The surface covered by the binder was made mostly of loops, with a short helical stretch among them, and it mixed hydrophobic side chains with exposed backbone and a few basic residues. It belonged to a TonB C-terminal domain-containing protein from a Verrucomicrobiota bacterium, and the binder was a helical minibinder of 89 residues. All structures and mutation effects described here came from computation, and none was measured experimentally.

Target sequence: MRAGRRHRTKRYLLVATLQCALFTGCQTLPPQATPGPGSTAVDAAGVQHSATDYPKGQVPWLQDLLHTLGPQYPDQERALHHEGAGRFRVKLDLRSGTVVSVSVLQSTGFKALDECAVVALARWRWKPGRWKAVDIPVRYRIGSPSAGGTPLPNS

Starting binder: SMKQLEKDYRQLLKGIQTVDRKDGKRLNAEGKQGLRDFQRFAKEFKKKIKQAKKNGNLPAEIQRLDDELQEEYEFFMIYQVYIKDMLNQ

The two are predicted to dock like this:
């Protein structure tokens, strides 16, 4: 039996501090439509794209992913039956394709779940030069056994 | 018909969930085949959905099924990257 290596989120306290600092900076983002299903992205020219504009297996910013890992679902949150879905804005450095920051656009409803998502998403990486930002939905749900792995973002 | 469209979407959803459960030993080959099959289906249905939206005739039930399928496709794409990384380490 081939077991996939589980990737553990090291610590979410550091990400929570970074997230609080970003929030206390008084974000003035323009009003956004209620997030729909699927991810969205802003390209290098600043144009926004929706995954619903592409064939489902041909979402360009998902094809450009180089490294992903799933958020950890803490045991205490699972024992308390804390479930929810959130949406997170991942800002990228165009030159490196690495994550500069992760903002919560829509909370899962639980701070610990949001923090685990932010910590995981901060470790993702994209091909350089293509995307300025990507908005990723993440869902936490109990009772969906995952064969051999820590859950990836539940889109 | 709307019932046939719903049936086709549920079949696609079941198919991608089946691909998503393959072990890592042959995942890239079977995953690529499954993805090509879904891309072919998705192209055909994208035209139908676009036309239905222009005519104002996209029932809420069909939109909900399309949303579920979108979630599964995006999870599958993200999961493939994760598995590829784990197999290369």
């Amino acid at each position: 039996m081939r077991a996939g290596r589980r990737h553990r989120t090291k610590r979410y306290l550091l990400v929570a501090t970074l997230q609080c600092a970003l929030f206390t900076g008084c974000q003035t983002l323009p009003p956004q439509a209620t997030p729909g299903p699927g991810s969205t992205a802003v390209d290098a020219a600043g144009v926004q794209h929706s995954a619903t504009d592409y064939p489902k297996g041909q979402v360009p910013w998902l094809q450009d992913l180089l490294h992903t890992l799933g958020p950890q679902y803490p045991d205490q949150e699972r024992a308390l039956h804390h479930e929810g879905a959130g949406r997170f804005r991942v800002k990228l450095d165009l030159r490196s394709g690495t994550v500069v920051s992760v903002s919560v656009l829509q909370s899962t409803g639980f701070k610990a779940l949001d923090e685990c998502a932010v910590v995981a998403l901060a470790r993702w990486r994209w091909k350089p030069g293509r995307w300025k930002a990507v908005d990723i939905p993440v869902r936490y749900r109990i009772g969906s056994p995952s064969a051999g792995g820590t859950p990836l973002p539940n889109s | 018909s709307m019932k046939q469209l719903e049936k086709d979407y549920r079949q696609l959803l079941k198919g991608i969930q089946t691909v998503d459960r393959k072990d890592g030993k042959r995942l890239n080959a079977e995953g690529k085949q499954g993805l090509r099959d879904f891309q072919r289906f998705a192209k055909e249905f994208k035209k139908k959905i676009k036309q239905a939206k222009k005519n104002g005739n996209l029932p809420a039930e069909i939109q909900r099924l399309d949303d579920e399928l979108q979630e599964e496709y995006e999870f599958f794409m993200i999961y493939q990257v994760y598995i590829k990384d784990m197999l290369n380490q």

At the start, the binder's third helix made nearly all the contacts, running from target Pro37 and Lys56 across Leu62 to the loop around His67 and Thr68. Each mutant was made from, and compared with, the best design up to that point, called the template.

## Mutant 1: Gln39 to Arg and Phe75 to Ile

Changing Gln39 to Arg and Phe75 to Ile together made the modelled interaction weaker. Gln39, on the binder's second helix, had rested against target Gly57 and hydrogen-bonded to its backbone, whereas Phe75, on the third, had no lasting target contact. The mutant could not be placed reliably, and this pair alone did not show which mutation was responsible.

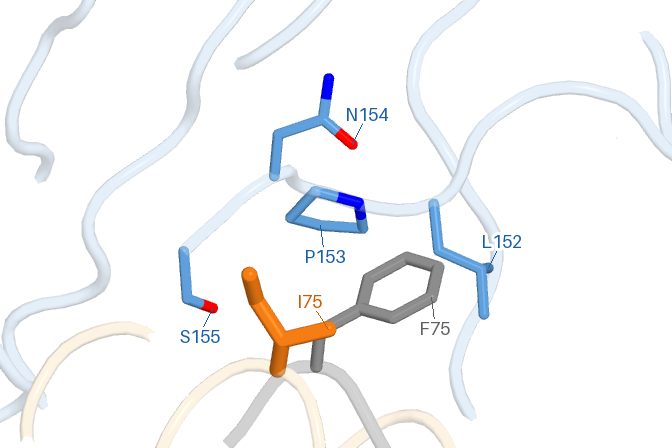
Phe75 to Ile laid onto the template's pose, with the old side chain in gray, the new one in orange and target Leu152, Pro153, Asn154 and Ser155 in blue. These views use one predicted model apiece and draw its polar contacts as dashes; the discussion ignores those that don't recur across predictions.

## Mutant 2: Asp67 to Asn

Asp67 to Asn scored about level with the template, which was retained. The binder shifted, but both side chains lay against target Pro37, suggesting that this third-helix contact did not need a negative charge.

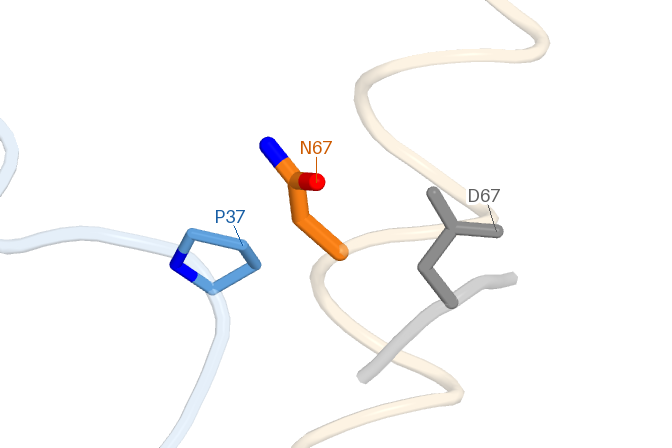
Asp67 to Asn beside target Pro37, with the template laid onto the new pose.

## Mutant 3: Phe75 to Ile

On its own, Phe75 to Ile was computed to be unfavorable. It was enough to leave the binder's placement uncertain, even though Phe75 had no consistent target partner. The ring may have supported the binder's own structure, but the contacts offered no explanation.

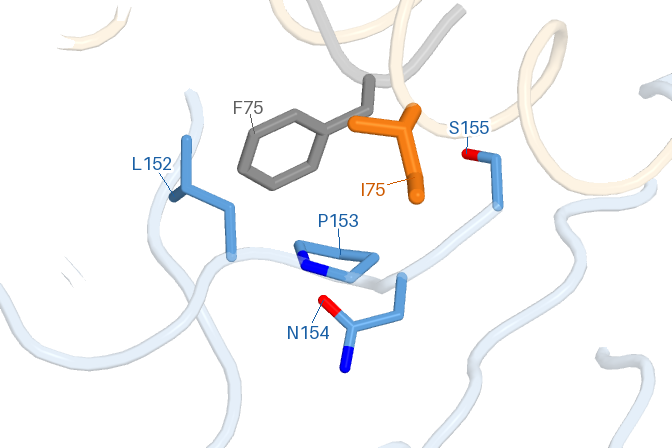
Phe75 to Ile laid onto the template's pose, near target Leu152 through Ser155.

## Mutant 4: Thr18 to Lys and Phe45 to Arg

With Thr18 to Lys and Phe45 to Arg, the modelled interface improved greatly, and both mutations entered the template. Position 18, on the first helix, had no persistent target contact before or after. On the second helix, Phe45 had also lacked one, while Arg45 came near target Arg141, a pairing of like charges that would ordinarily repel. The binder shifted on the target, but the local contacts did not account for the gain, and neither mutation could be credited separately.

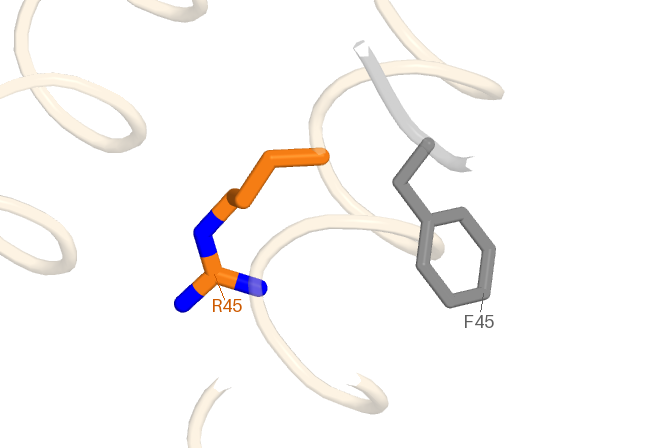
Phe45 to Arg, with the earlier binder laid onto the new pose and no target residue near enough to draw.

## Mutant 5: Glu30 to Lys

The Glu30 to Lys mutant was predicted to bind more tightly and became the template. Glu30, on the second helix, had no regular partner, and Lys30 only grazed target Leu152 as the binder moved. So faint a contact seemed an unlikely cause, and the charge reversal may instead have acted through longer-range electrostatics or the binder's positioning.

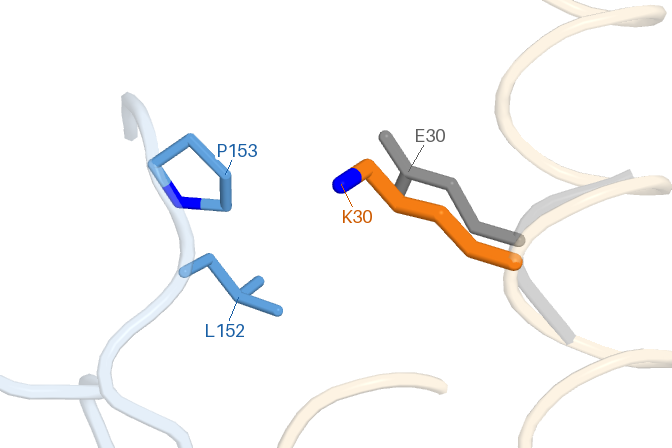
Glu30 to Lys near target Leu152 and Pro153.

## Mutant 6: Glu74 to Phe

Glu74 to Phe scored far below the template. From the middle of the third helix, Glu74 had contacted target Gly38, Ser39 and Leu62, hydrogen-bonding to both the side chain and backbone of Ser39. The ring touched Ser39, Leu62 and Pro137 but could not form those bonds.

In the shifted complex, binder Lys30 and Phe75 settled against target Leu152 and Arg139, respectively. Meanwhile binder Met77 lost target Val59, and binder Asp85 lost its bond to the backbone of target Thr68. The new packing apparently could not make up for the missing polar anchor.

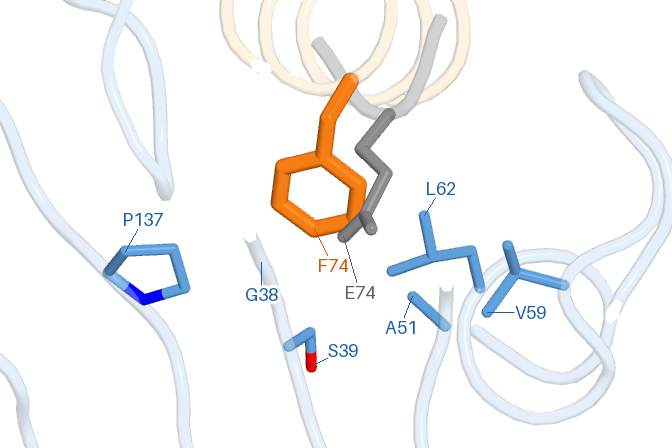
Glu74 to Phe among target Gly38, Ser39, Ala51, Val59, Leu62 and Pro137.

## Mutant 7: Gln70 to Asn

The modelled interaction got much weaker when Gln70 was changed to Asn. Both residues lay against target Lys56 from the third helix, so no lost partner explained the drop. Asparagine keeps the amide but is one methylene shorter, which suggested that reach or exact geometry mattered.

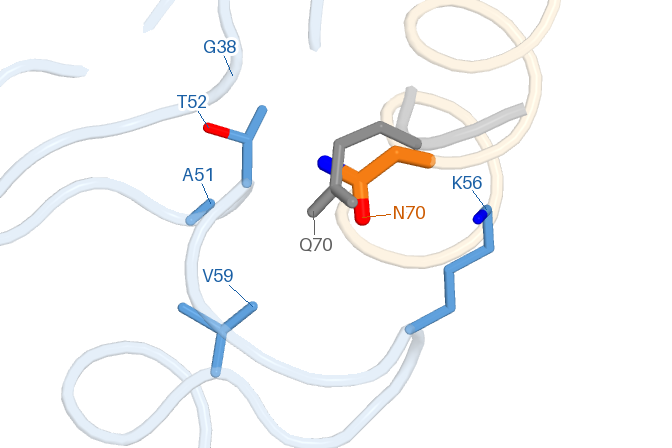
Gln70 to Asn with target Gly38, Ala51, Thr52, Lys56 and Val59.

## Mutant 8: Tyr73 to Ile

Tyr73 to Ile caused the modelled interface to deteriorate. This third-helix position still met target Lys56, but the binder moved, separating its Met77 from target Gln63 and breaking the bond from its Asp85 to the target's Thr68 backbone. A flat ring may have seated the helix against the lysine's aliphatic chain better than a short, branched residue could.

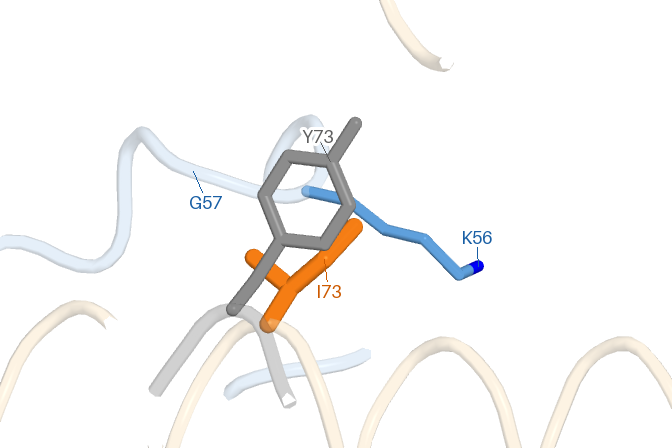
Tyr73 to Ile beside target Lys56 and Gly57.

## Mutant 9: Leu5 to Met and Lys30 to Ala

The mutant combining Leu5 to Met with Lys30 to Ala was predicted to bind more weakly. On the first helix, Met5 made fuller contact with target Gly57, which Leu5 had only brushed. Position 30 traded a marginal contact with target Leu152 for another with Thr150. Losing the positive charge was a plausible cause, given mutant 5, but the two effects were not separated.

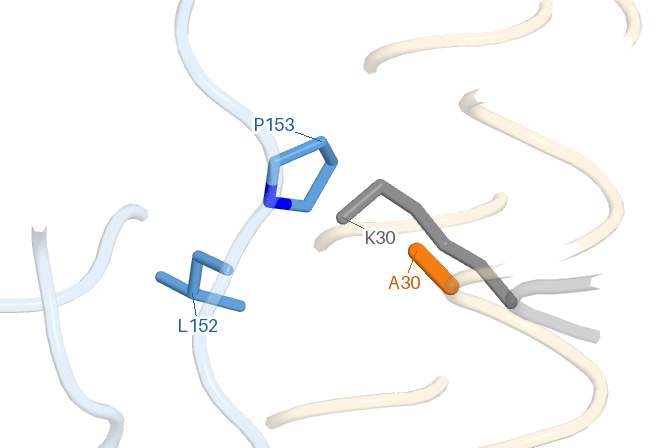
Lys30 to Ala near target Leu152 and Pro153.

## Mutant 10: Gln70 to Phe and Ile78 to Ser

Together, Gln70 to Phe and Ile78 to Ser were computed to be highly unfavorable. In the template, Gln70 had leaned on target Lys56, and Ile78, further along the third helix, had nestled against target Leu62, Thr68 and Trp124. No dependable complex emerged for the mutant. Serine would be expected to cover that largely hydrophobic patch poorly, and phenylalanine removed the amide at position 70, so either could have contributed.

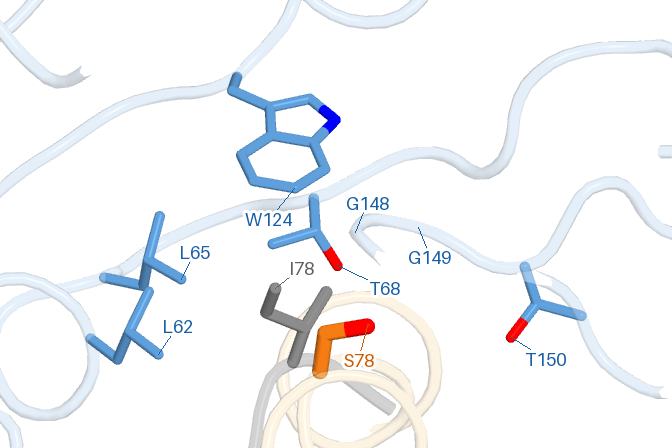
Ile78 to Ser laid onto the template's pose, among target residues including Leu62, Leu65, Thr68 and Trp124.

## Mutant 11: Asp85 to Asn

Asp85 to Asn made the modelled interaction stronger and was carried forward. Near the end of the third helix, Asp85 had rested on target His67 and hydrogen-bonded to it and to the Thr68 backbone. Asn85 kept these contacts and added a bond to the backbone of target Leu66. An amide can donate hydrogen bonds as well as accept them, which probably suited this exposed backbone better than a carboxylate did.

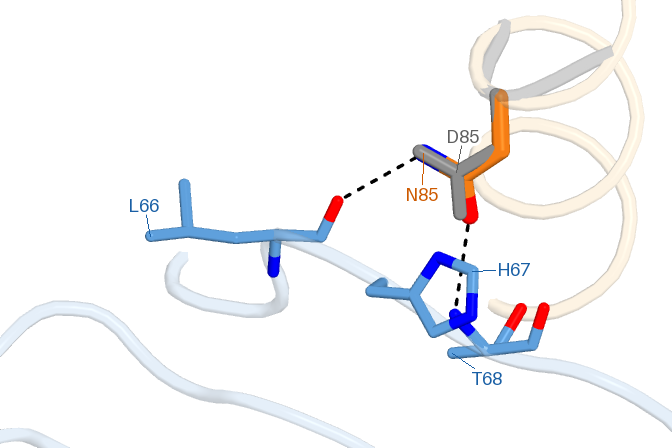
Asp85 to Asn beside target Leu66, His67 and Thr68, with the earlier binder laid onto the new pose.

## Mutant 12: Phe41 to Leu

Phe41 to Leu scored below the template. From the second helix, Phe41 had lain against target Pro145, whereas leucine held no stable target contact and the binder shifted. Aromatic rings often stack well on proline, and the smaller side chain probably could not reach it.

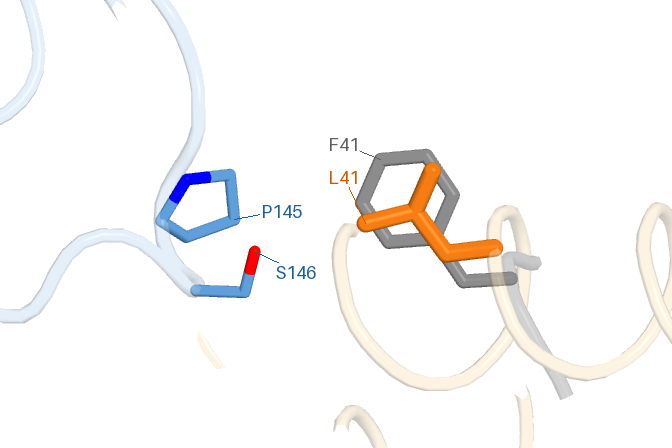
Phe41 to Leu near target Pro145 and Ser146.

## Mutant 13: Lys30 to Glu

The modelled interface deteriorated when Lys30 was returned to Glu. The binder moved, although neither residue kept in contact with the target. The result agreed with mutant 5 and suggested an indirect preference for lysine that did not depend on touching target Leu152.

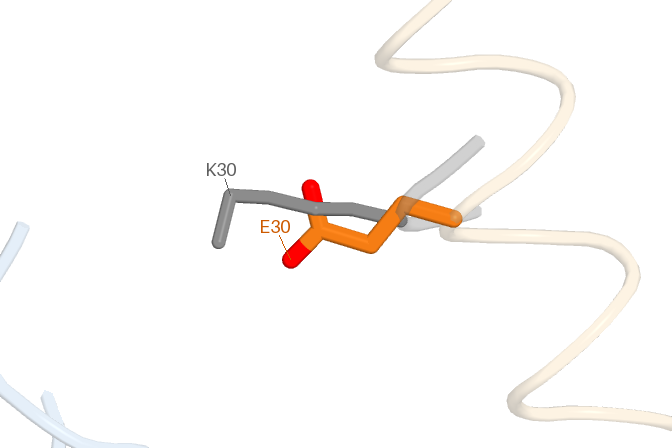
Lys30 to Glu, with no target residue near enough to draw.

## Mutant 14: Met77 to Phe

With Met77 changed to Phe, the design was predicted to bind much more weakly. Met77 had stretched from the third helix across target Gly57, Val59, Leu62 and Gln63, and phenylalanine retained only Leu62 and Gln63. The flexible methionine probably followed this uneven surface in a way that a rigid ring could not.

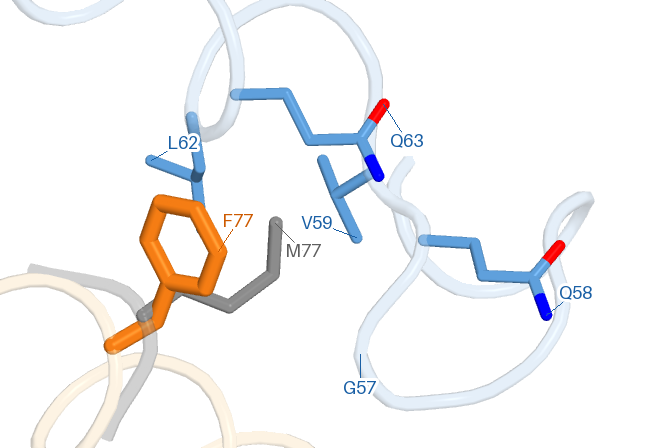
Met77 to Phe with target Gly57, Gln58, Val59, Leu62 and Gln63.

## Mutant 15: Gln70 to Glu

Gln70 to Glu was computed to be strongly unfavorable. Because Gln70 lay against target Lys56, a salt bridge might have been expected, yet the mutant had no well-defined placement. Binder Asp66 was already available to pair with that lysine, and another acid between it and binder Glu74 may have crowded too much negative charge together. Taken with mutant 7, this suggested a need for both glutamine's length and its neutral amide.

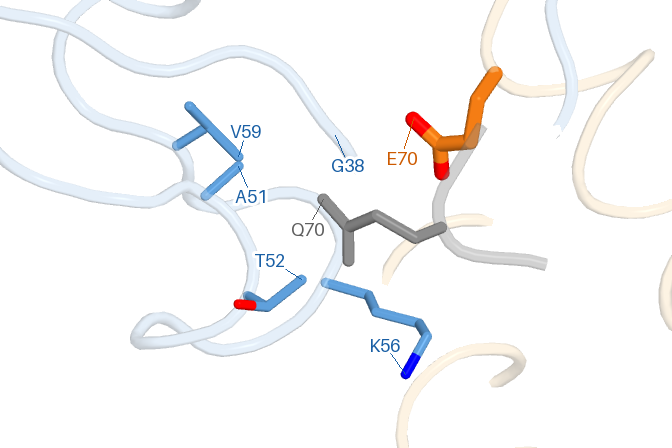
Gln70 to Glu laid onto the template's pose, with target Gly38, Ala51, Thr52, Lys56 and Val59.

## The resulting design

The best design overall was mutant 11, which carried Thr18 to Lys, Glu30 to Lys, Phe45 to Arg and Asp85 to Asn. It scored far above the starting binder, and its interface was predicted with confidence.

Final binder: SMKQLEKDYRQLLKGIQKVDRKDGKRLNAKGKQGLRDFQRFAKERKKKIKQAKKNGNLPAEIQRLDDELQEEYEFFMIYQVYIKNMLNQ

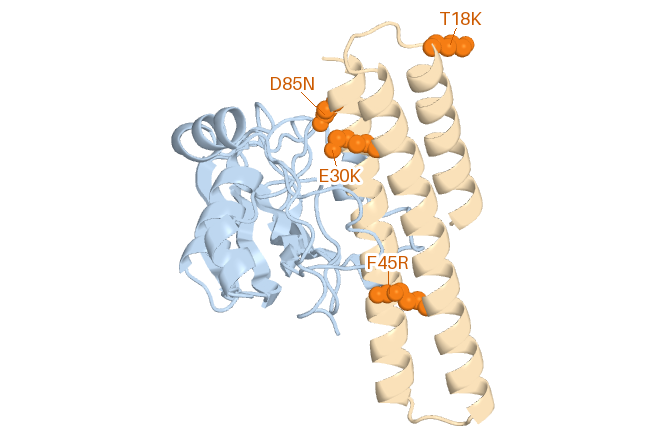
The whole final complex, with the target in pale blue, the binder in pale orange and the side chains that differ from the start as orange spheres.

## What the predictions favored

The binder's third helix carried the modelled interface. Around target Lys56, the predictions favored a full-length neutral amide at Gln70 and an aromatic ring at Tyr73, alongside the Asp66 salt bridge. They also favored hydrogen bonding from Glu74 to target Ser39, a flexible hydrophobic Met77 across target Val59 and Leu62, and an amide at Asn85 for the backbone of target Leu66 and Thr68. Binder Ile78 and Val81 supplied hydrophobic packing, although Ile78 was never changed alone, and Asp66 and Val81 were not varied.

Elsewhere on the binder, the predictions favored aromatic Phe41 against target Pro145, lysine at position 30, and Lys18 with Arg45 as a pair, though contacts did not explain these basic residues. They argued against shortening or charging Gln70, putting a bulky ring at position 74 or 77, and replacing the aromatic residues at 41, 73 or 75 with smaller aliphatic ones.